User: I have a target, a thioredoxin domain-containing protein from Acidimicrobiales (possibly one domain of it), and a 63-residue minibinder to start from.
Target: MSTDTAATPEGDATTDSSDPSTVELHPLGGEPVSLGQQTRLFQLMAVVLDPYTEESSWILRTASRILAEFAEADCRTAWIITCGEADARTFLGPYAQEFLTFCDEDRSVVKALGLDEIPALVAVGTNGEVIESAEGWDPPAWREVTDEMARILAWNRPVFPKPGDPVPFPGTPAAG
Starting binder: NDEEYKEEYEYFMKEKKKIEEDKKKGKIDRLEEIAQMGFLDEEYQEAIENIEELKKEQKEALK
How does the starting design sit?

Model: It lies along the target with its second helix, and nearly all its contacts come from there. At one end, the binder's R30 forms a salt bridge with the target's E54. Next, L31 packs on the target's P51, Y52, D87 and T90, I34 on Y52, T53, E54 and F91, and A35 on T90. Further along, F39 covers the target's L92, G93, P94 and Y95, while E42 packs on R61 and Y95 and hydrogen-bonds to Y95. At the far end Q45 rests on G164, and E49 forms a salt bridge with R61. So a greasy middle is flanked by charged contacts. Both the structures and the effects on binding described here come from a prediction model, not from any laboratory test.

User: Take G38M first. G38 is on the second helix, one residue before F39. What happens?

Model: Computed binding goes down by a wide margin, so the starting design remains the parent sequence. G38 has no steady contact with the target. With M38 in its place, the model no longer settles on a trustworthy placement, so there are no new contacts to read. One inference is that a long side chain has no ready space here in this version of the binder.

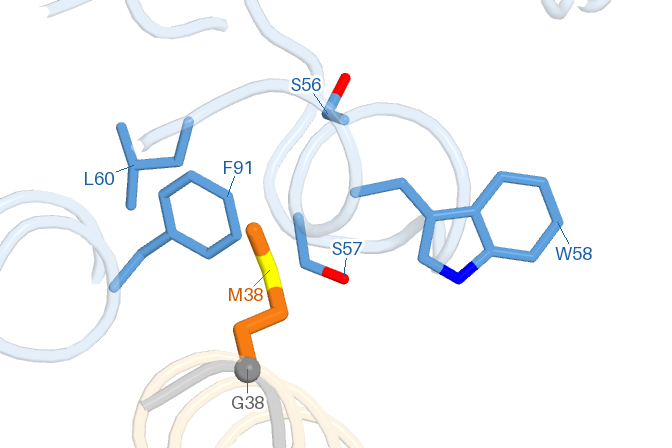
G38M on the binder, with the old side chain gray, the new one orange and the target's S56, S57, W58, L60 and F91 blue. In every panel, a dashed line is a polar contact in that particular model; a bond that most other predictions lack is treated as absent in the text.

User: Next round, same parent: R30M, at the salt bridge with the target's E54.

Model: The mutation is strongly disfavored by the calculation, and the parent sequence stays. R30 pairs its positive charge with the negative charge of the target's E54. Methionine is also long but carries no charge, so it cannot make that pairing. The loss of charge probably matters, though the model gives no dependable pose for M30 that would show what replaces it.

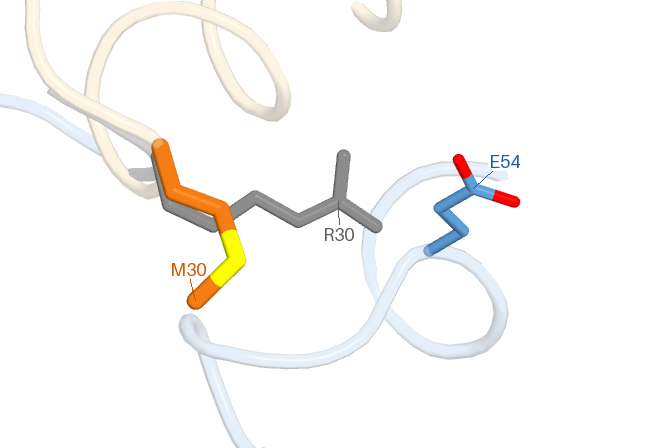
R30M on the binder, beside the target's E54.

User: Now two mutations together, L31I and E42K. One is in the greasy middle, the other next to the target's R61 and Y95.

Model: The pair comes out far behind in the prediction, and the starting design is still the parent. L31 covers the target's P51, Y52, D87 and T90; E42 touches R61 and Y95, with a hydrogen bond to Y95. Neither replacement can be placed with confidence. K42 would bring a positive charge towards the target's positive R61, a likely penalty, but the round cannot say which mutation does the harm.

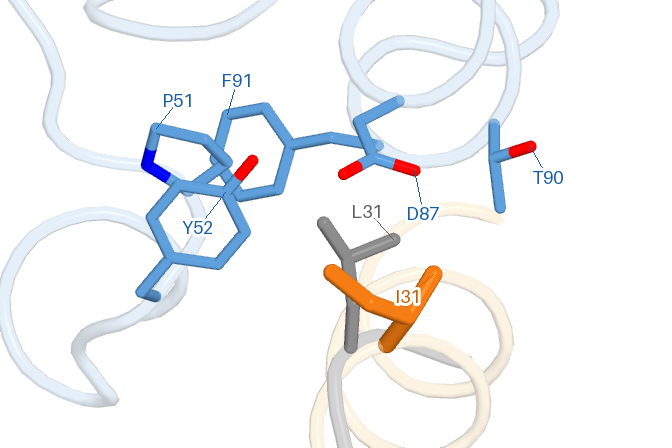
L31I on the binder, among the target's P51, Y52, D87, T90 and F91.

User: And I34V with E49Q?

Model: Inferior by the score, again by a large margin, so nothing carries forward. I34 packs on the target's Y52, T53, E54 and F91, and E49 holds a salt bridge with R61. Valine is a little smaller than isoleucine, and glutamine has no charge to offer R61. Either change could weaken the interface, but the two are not separated, and the predicted pose is too uncertain to show contacts for either.

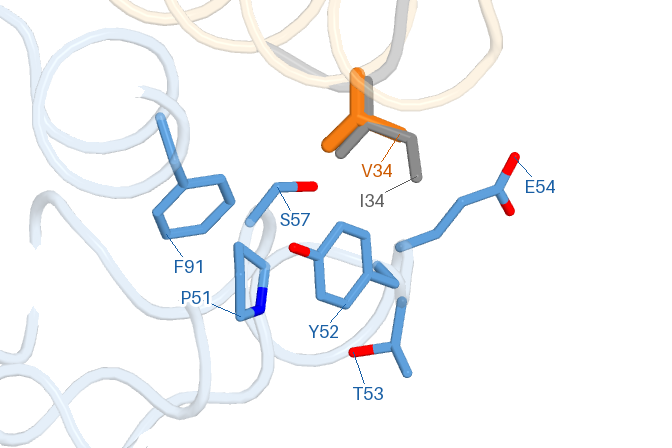
I34V on the binder, near the target's P51, Y52, T53, E54, S57 and F91.

User: Back to position 31, with L31V as the only mutation.

Model: Computed binding goes up strongly, and L31V joins the parent sequence. V31 keeps the target's Y52, D87 and T90, gives up P51 and gains F91. Nearby, the binder's A35 now reaches F91 too. One cost appears: the binder's D29 comes close to the target's D87, and like charges repel. The smaller valine probably suits this patch better, letting the helix settle against F91.

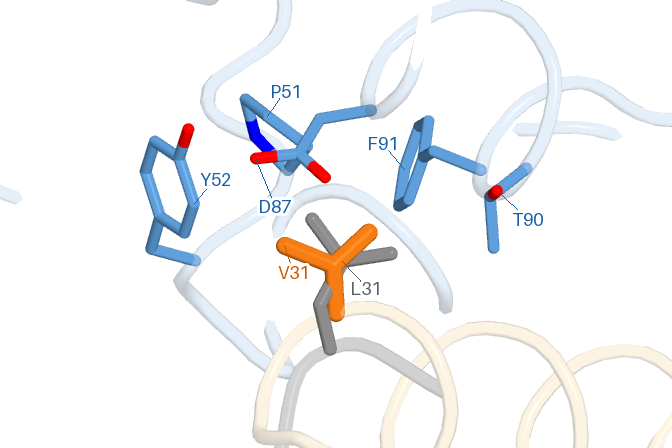
L31V on the binder, among the target's P51, Y52, D87, T90 and F91.

User: With V31 in place, try three at once: D41R, E42I and K63Q. Position 63 is the chain's last residue.

Model: The trio is favored by the calculation, a plain gain, and all three mutations enter the parent. D41 had no steady contact; R41 packs on the target's W58. I42 still packs on R61 and Y95, though without E42's hydrogen bond to Y95. Q45 again rests on the target's G164, while R30 loses a hydrogen bond to the backbone of Y52. Position 63 has no steady contact before or after, so it seems an unlikely source of the gain. A greasy side chain plausibly suits the ring of Y95, but the round does not divide the credit.

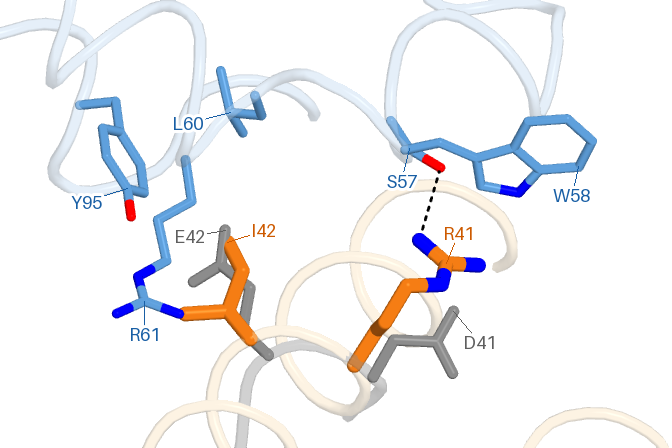
D41R and E42I on the binder, near the target's S57, W58, L60, R61 and Y95.

User: What about E49D on that parent? It keeps the acid but shortens it.

Model: Computed binding is essentially unchanged, so the parent sequence stays as it is. D49 keeps the salt bridge with the target's R61, and the binder's Q45 now packs on R61 as well. The likely reading is that the negative charge matters more here than the exact length of the side chain.

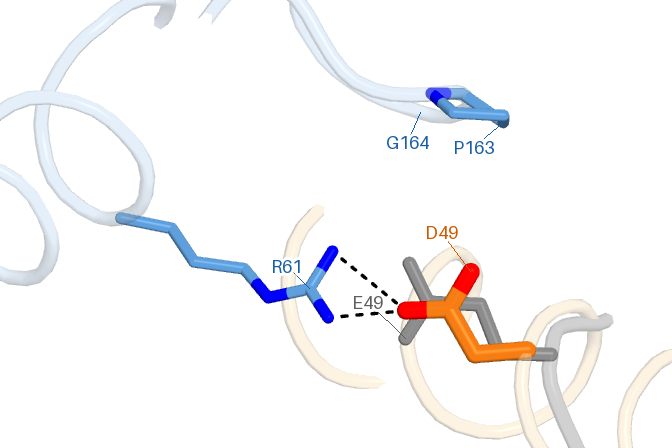
E49D on the binder, near the target's R61, P163 and G164.

User: Then V31P together with E49G?

Model: This pair falls far behind in the prediction, and the parent is kept. V31 packs on the target's Y52, D87, T90 and F91, and E49 pairs with R61. Proline fits poorly inside a helix, and glycine has no side chain to pair with R61, so both changes are plausible culprits. The model finds no reliable placement for either, and the round cannot rank them.

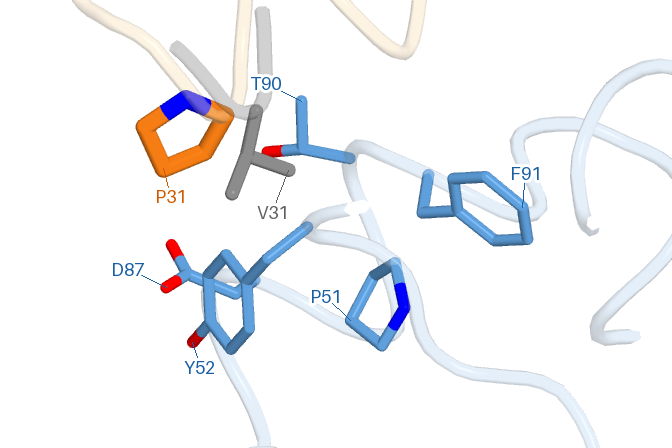
V31P on the binder, among the target's P51, Y52, D87, T90 and F91.

User: E32P puts a proline one position further along, by itself this time.

Model: It is inferior by the score, clearly though not drastically, and the parent sequence stands. The contact itself survives: E32 packs on the target's T90, and so does P32. R30 even regains its hydrogen bond to the backbone of Y52, and I42 reaches L60, while the binder's E33 moves close to the target's E54, two like charges. Since the direct contact is kept, the likelier cost is proline's poor fit within a helix.

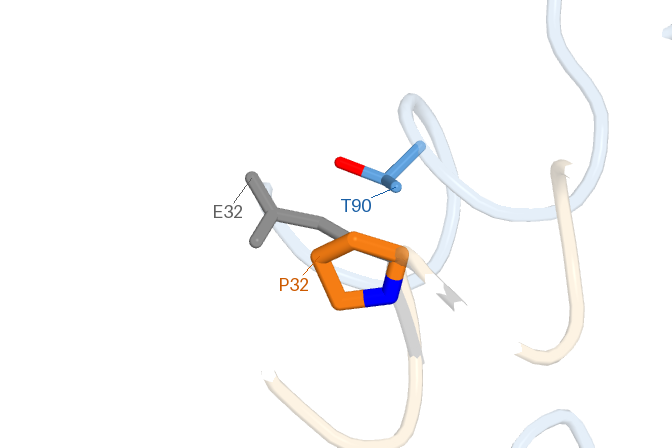
E32P on the binder, beside the target's T90.

User: Now F39Y. That is the same ring with a hydroxyl added, where F39 meets L92, G93, P94 and Y95.

Model: Computed binding goes down sharply, so F39 stays in the parent. Y39 still packs on the target's P94 and Y95 and adds a hydrogen bond to the backbone of L92, but its packing on L92 and G93 is gone. Perhaps the polar hydroxyl is unwelcome in this greasy pocket, though the contacts alone hardly account for so large a drop.

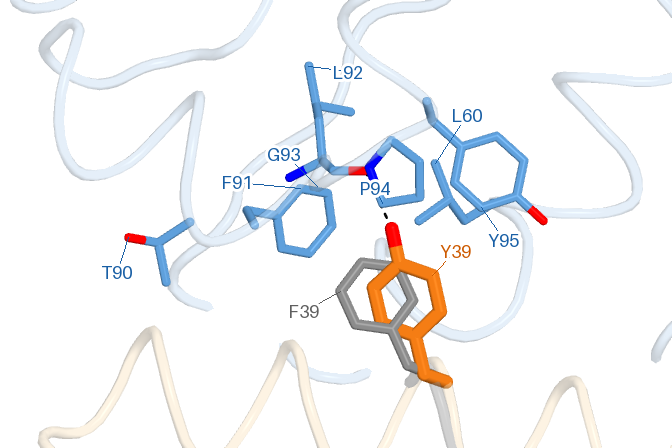
F39Y on the binder, near the target's L60, T90, F91, L92, G93, P94 and Y95.

User: Three together again: R30D, E32D and I34L.

Model: The trio is heavily disfavored by the calculation, and none of it is kept. In this parent R30 only grazes the target's Y52 and E54, E32 packs on T90, and I34 packs on Y52, T53, E54 and F91. No confident placement comes back for the new side chains. D30 would set a negative charge near the negative E54, which probably hurts, but the other two mutations may contribute as well.

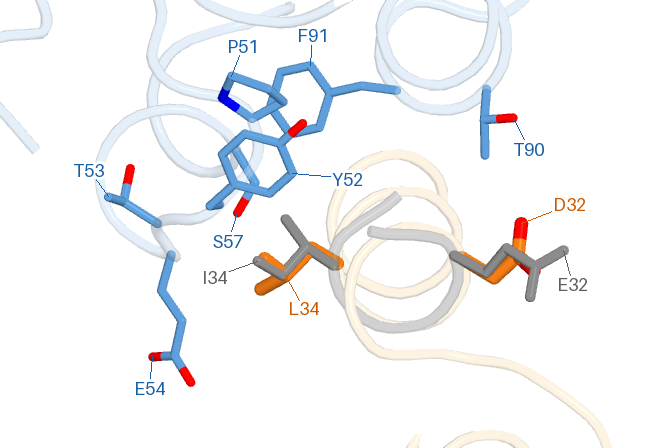
E32D and I34L on the binder, near the target's P51, Y52, T53, E54, S57, T90 and F91.

User: Position 39 once more, as F39H?

Model: The prediction puts it about level with the parent, so F39 is retained. H39 packs only on the target's Y95, losing L92, G93 and P94, but it hydrogen-bonds to the backbone of F91, and I42 gains contact with L60. The new hydrogen bond may offset the lost packing. Still, tyrosine also gains a hydrogen bond and keeps more packing, so the contacts do not explain why histidine fares so much better than tyrosine.

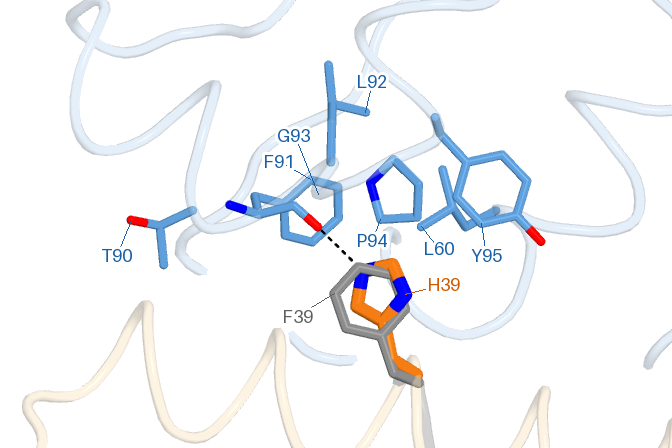
F39H on the binder, near the target's L60, T90, F91, L92, G93, P94 and Y95.

User: R41 arrived with two other mutations. What does R41I do alone?

Model: It comes out behind in the prediction, a plain loss, and R41 stays. Both side chains pack on the target's W58. With I41, Q45 gains a hydrogen bond to the backbone of W58 and packs on R61, and I42 touches L60, but E32 loses T90. Most of the contacts look as good or better, so they do not explain the result. Losing arginine's positive charge is one possible reason.

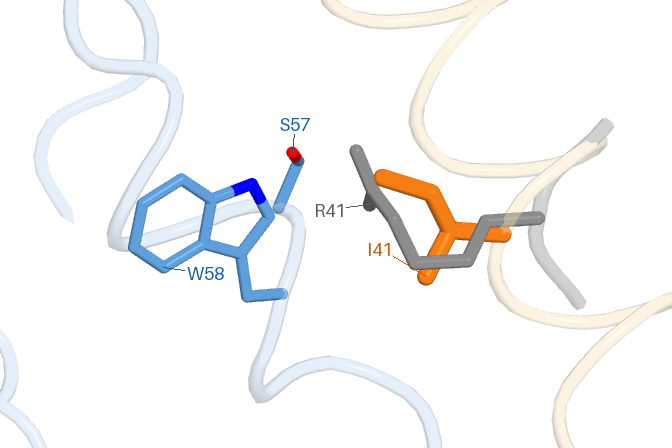
R41I on the binder, near the target's S57 and W58.

User: Next, E33Y with G38M. Position 38 is now being tested in a changed background.

Model: The pair is superior by the score, a plain gain, and both mutations join the parent sequence. G38 only brushes the target's S57, whereas M38 packs on S57, L60 and F91. Y33 makes just slight contact with E54. R30 recovers its hydrogen bond to the backbone of Y52, while E32 loses T90 and I34 loses E54. M38's greasy contacts are the likelier source, but E33Y is not tested apart. The same G38M failed on the starting design, so its value seems to depend on the surrounding sequence.

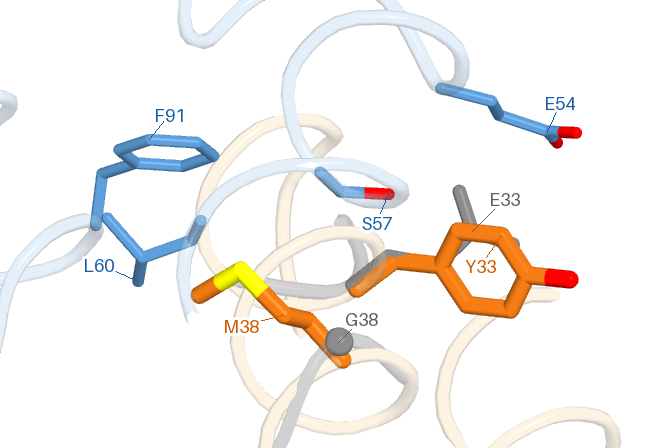
E33Y and G38M on the binder, near the target's E54, S57, L60 and F91.

User: On that parent, V31I with M38V?

Model: Computed binding goes down, plainly but not severely, and V31 and M38 remain. I31 keeps every contact V31 has: the target's P51, Y52, D87, T90 and F91. V38 holds S57 and L60 but loses F91, and D29 no longer crowds D87. The shorter side chain at 38 is a reasonable suspect, but the mutations came together.

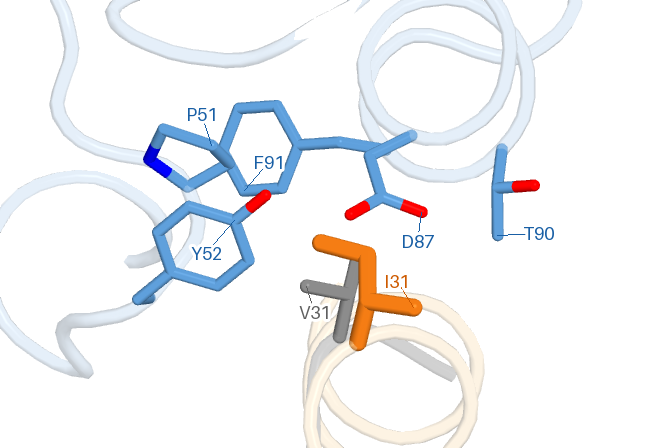
V31I on the binder, among the target's P51, Y52, D87, T90 and F91.

User: And I34A with E49Q?

Model: The calculation rates this pair far below the parent, which is unchanged. I34 packs on the target's Y52, T53 and F91, and E49 pairs with R61. Alanine is much smaller, and glutamine is uncharged, so greasy cover and a salt bridge are probably both weakened. The model offers no firm pose to confirm it, and the shares remain unknown.

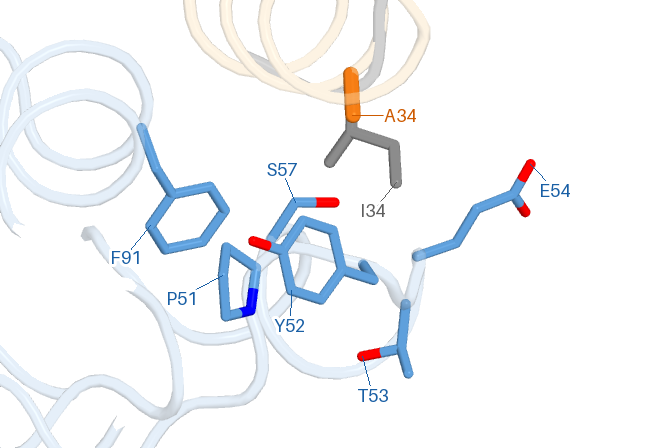
I34A on the binder, near the target's P51, Y52, T53, E54, S57 and F91.

User: So which sequence stands at the end, and what does this target want from a binder?

Model: The best design is the parent from the E33Y and G38M round, predicted to be far better than the start. It carries L31V, E33Y, G38M, D41R, E42I and K63Q.
Best design: NDEEYKEEYEYFMKEKKKIEEDKKKGKIDRVEYIAQMMFLRIEYQEAIENIEELKKEQKEALQ

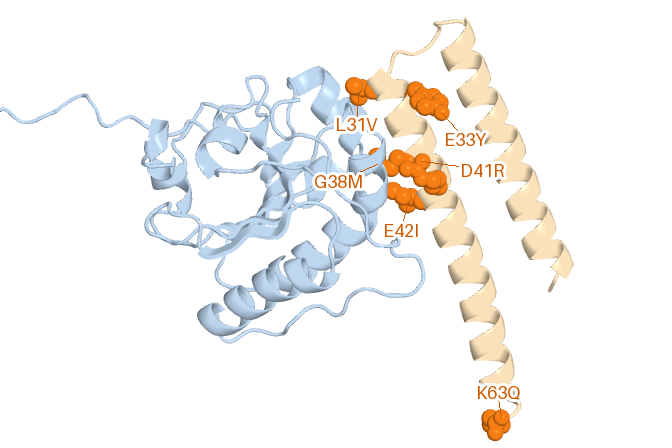
The whole complex, with the target pale blue, the binder pale orange and the side chains that differ from the start shown as orange spheres.

The predictions favor one helix with a greasy face and charges at its edges. At 31, valine beats leucine outright against the target's Y52, D87, T90 and F91; isoleucine lost both times, but always with a partner mutation. At 34, isoleucine is the safe choice: valine, leucine and alanine all fell, though never alone. Position 39 wants phenylalanine; histidine holds level, and tyrosine is best avoided. Methionine at 38 can cover S57, L60 and F91, but only in a background that accepts it. Isoleucine at 42 suits R61 and Y95, with its share of the gain unproven.

For the charges, keep arginine at 30, near E54 and Y52, and at 41, where isoleucine alone did worse. Position 49 wants an acid facing R61, and glutamate and aspartate serve about equally; every round with an uncharged residue there failed, each alongside another mutation. Avoid proline within this helix, most clearly at 32. Whether any of these designs truly binds remains untested.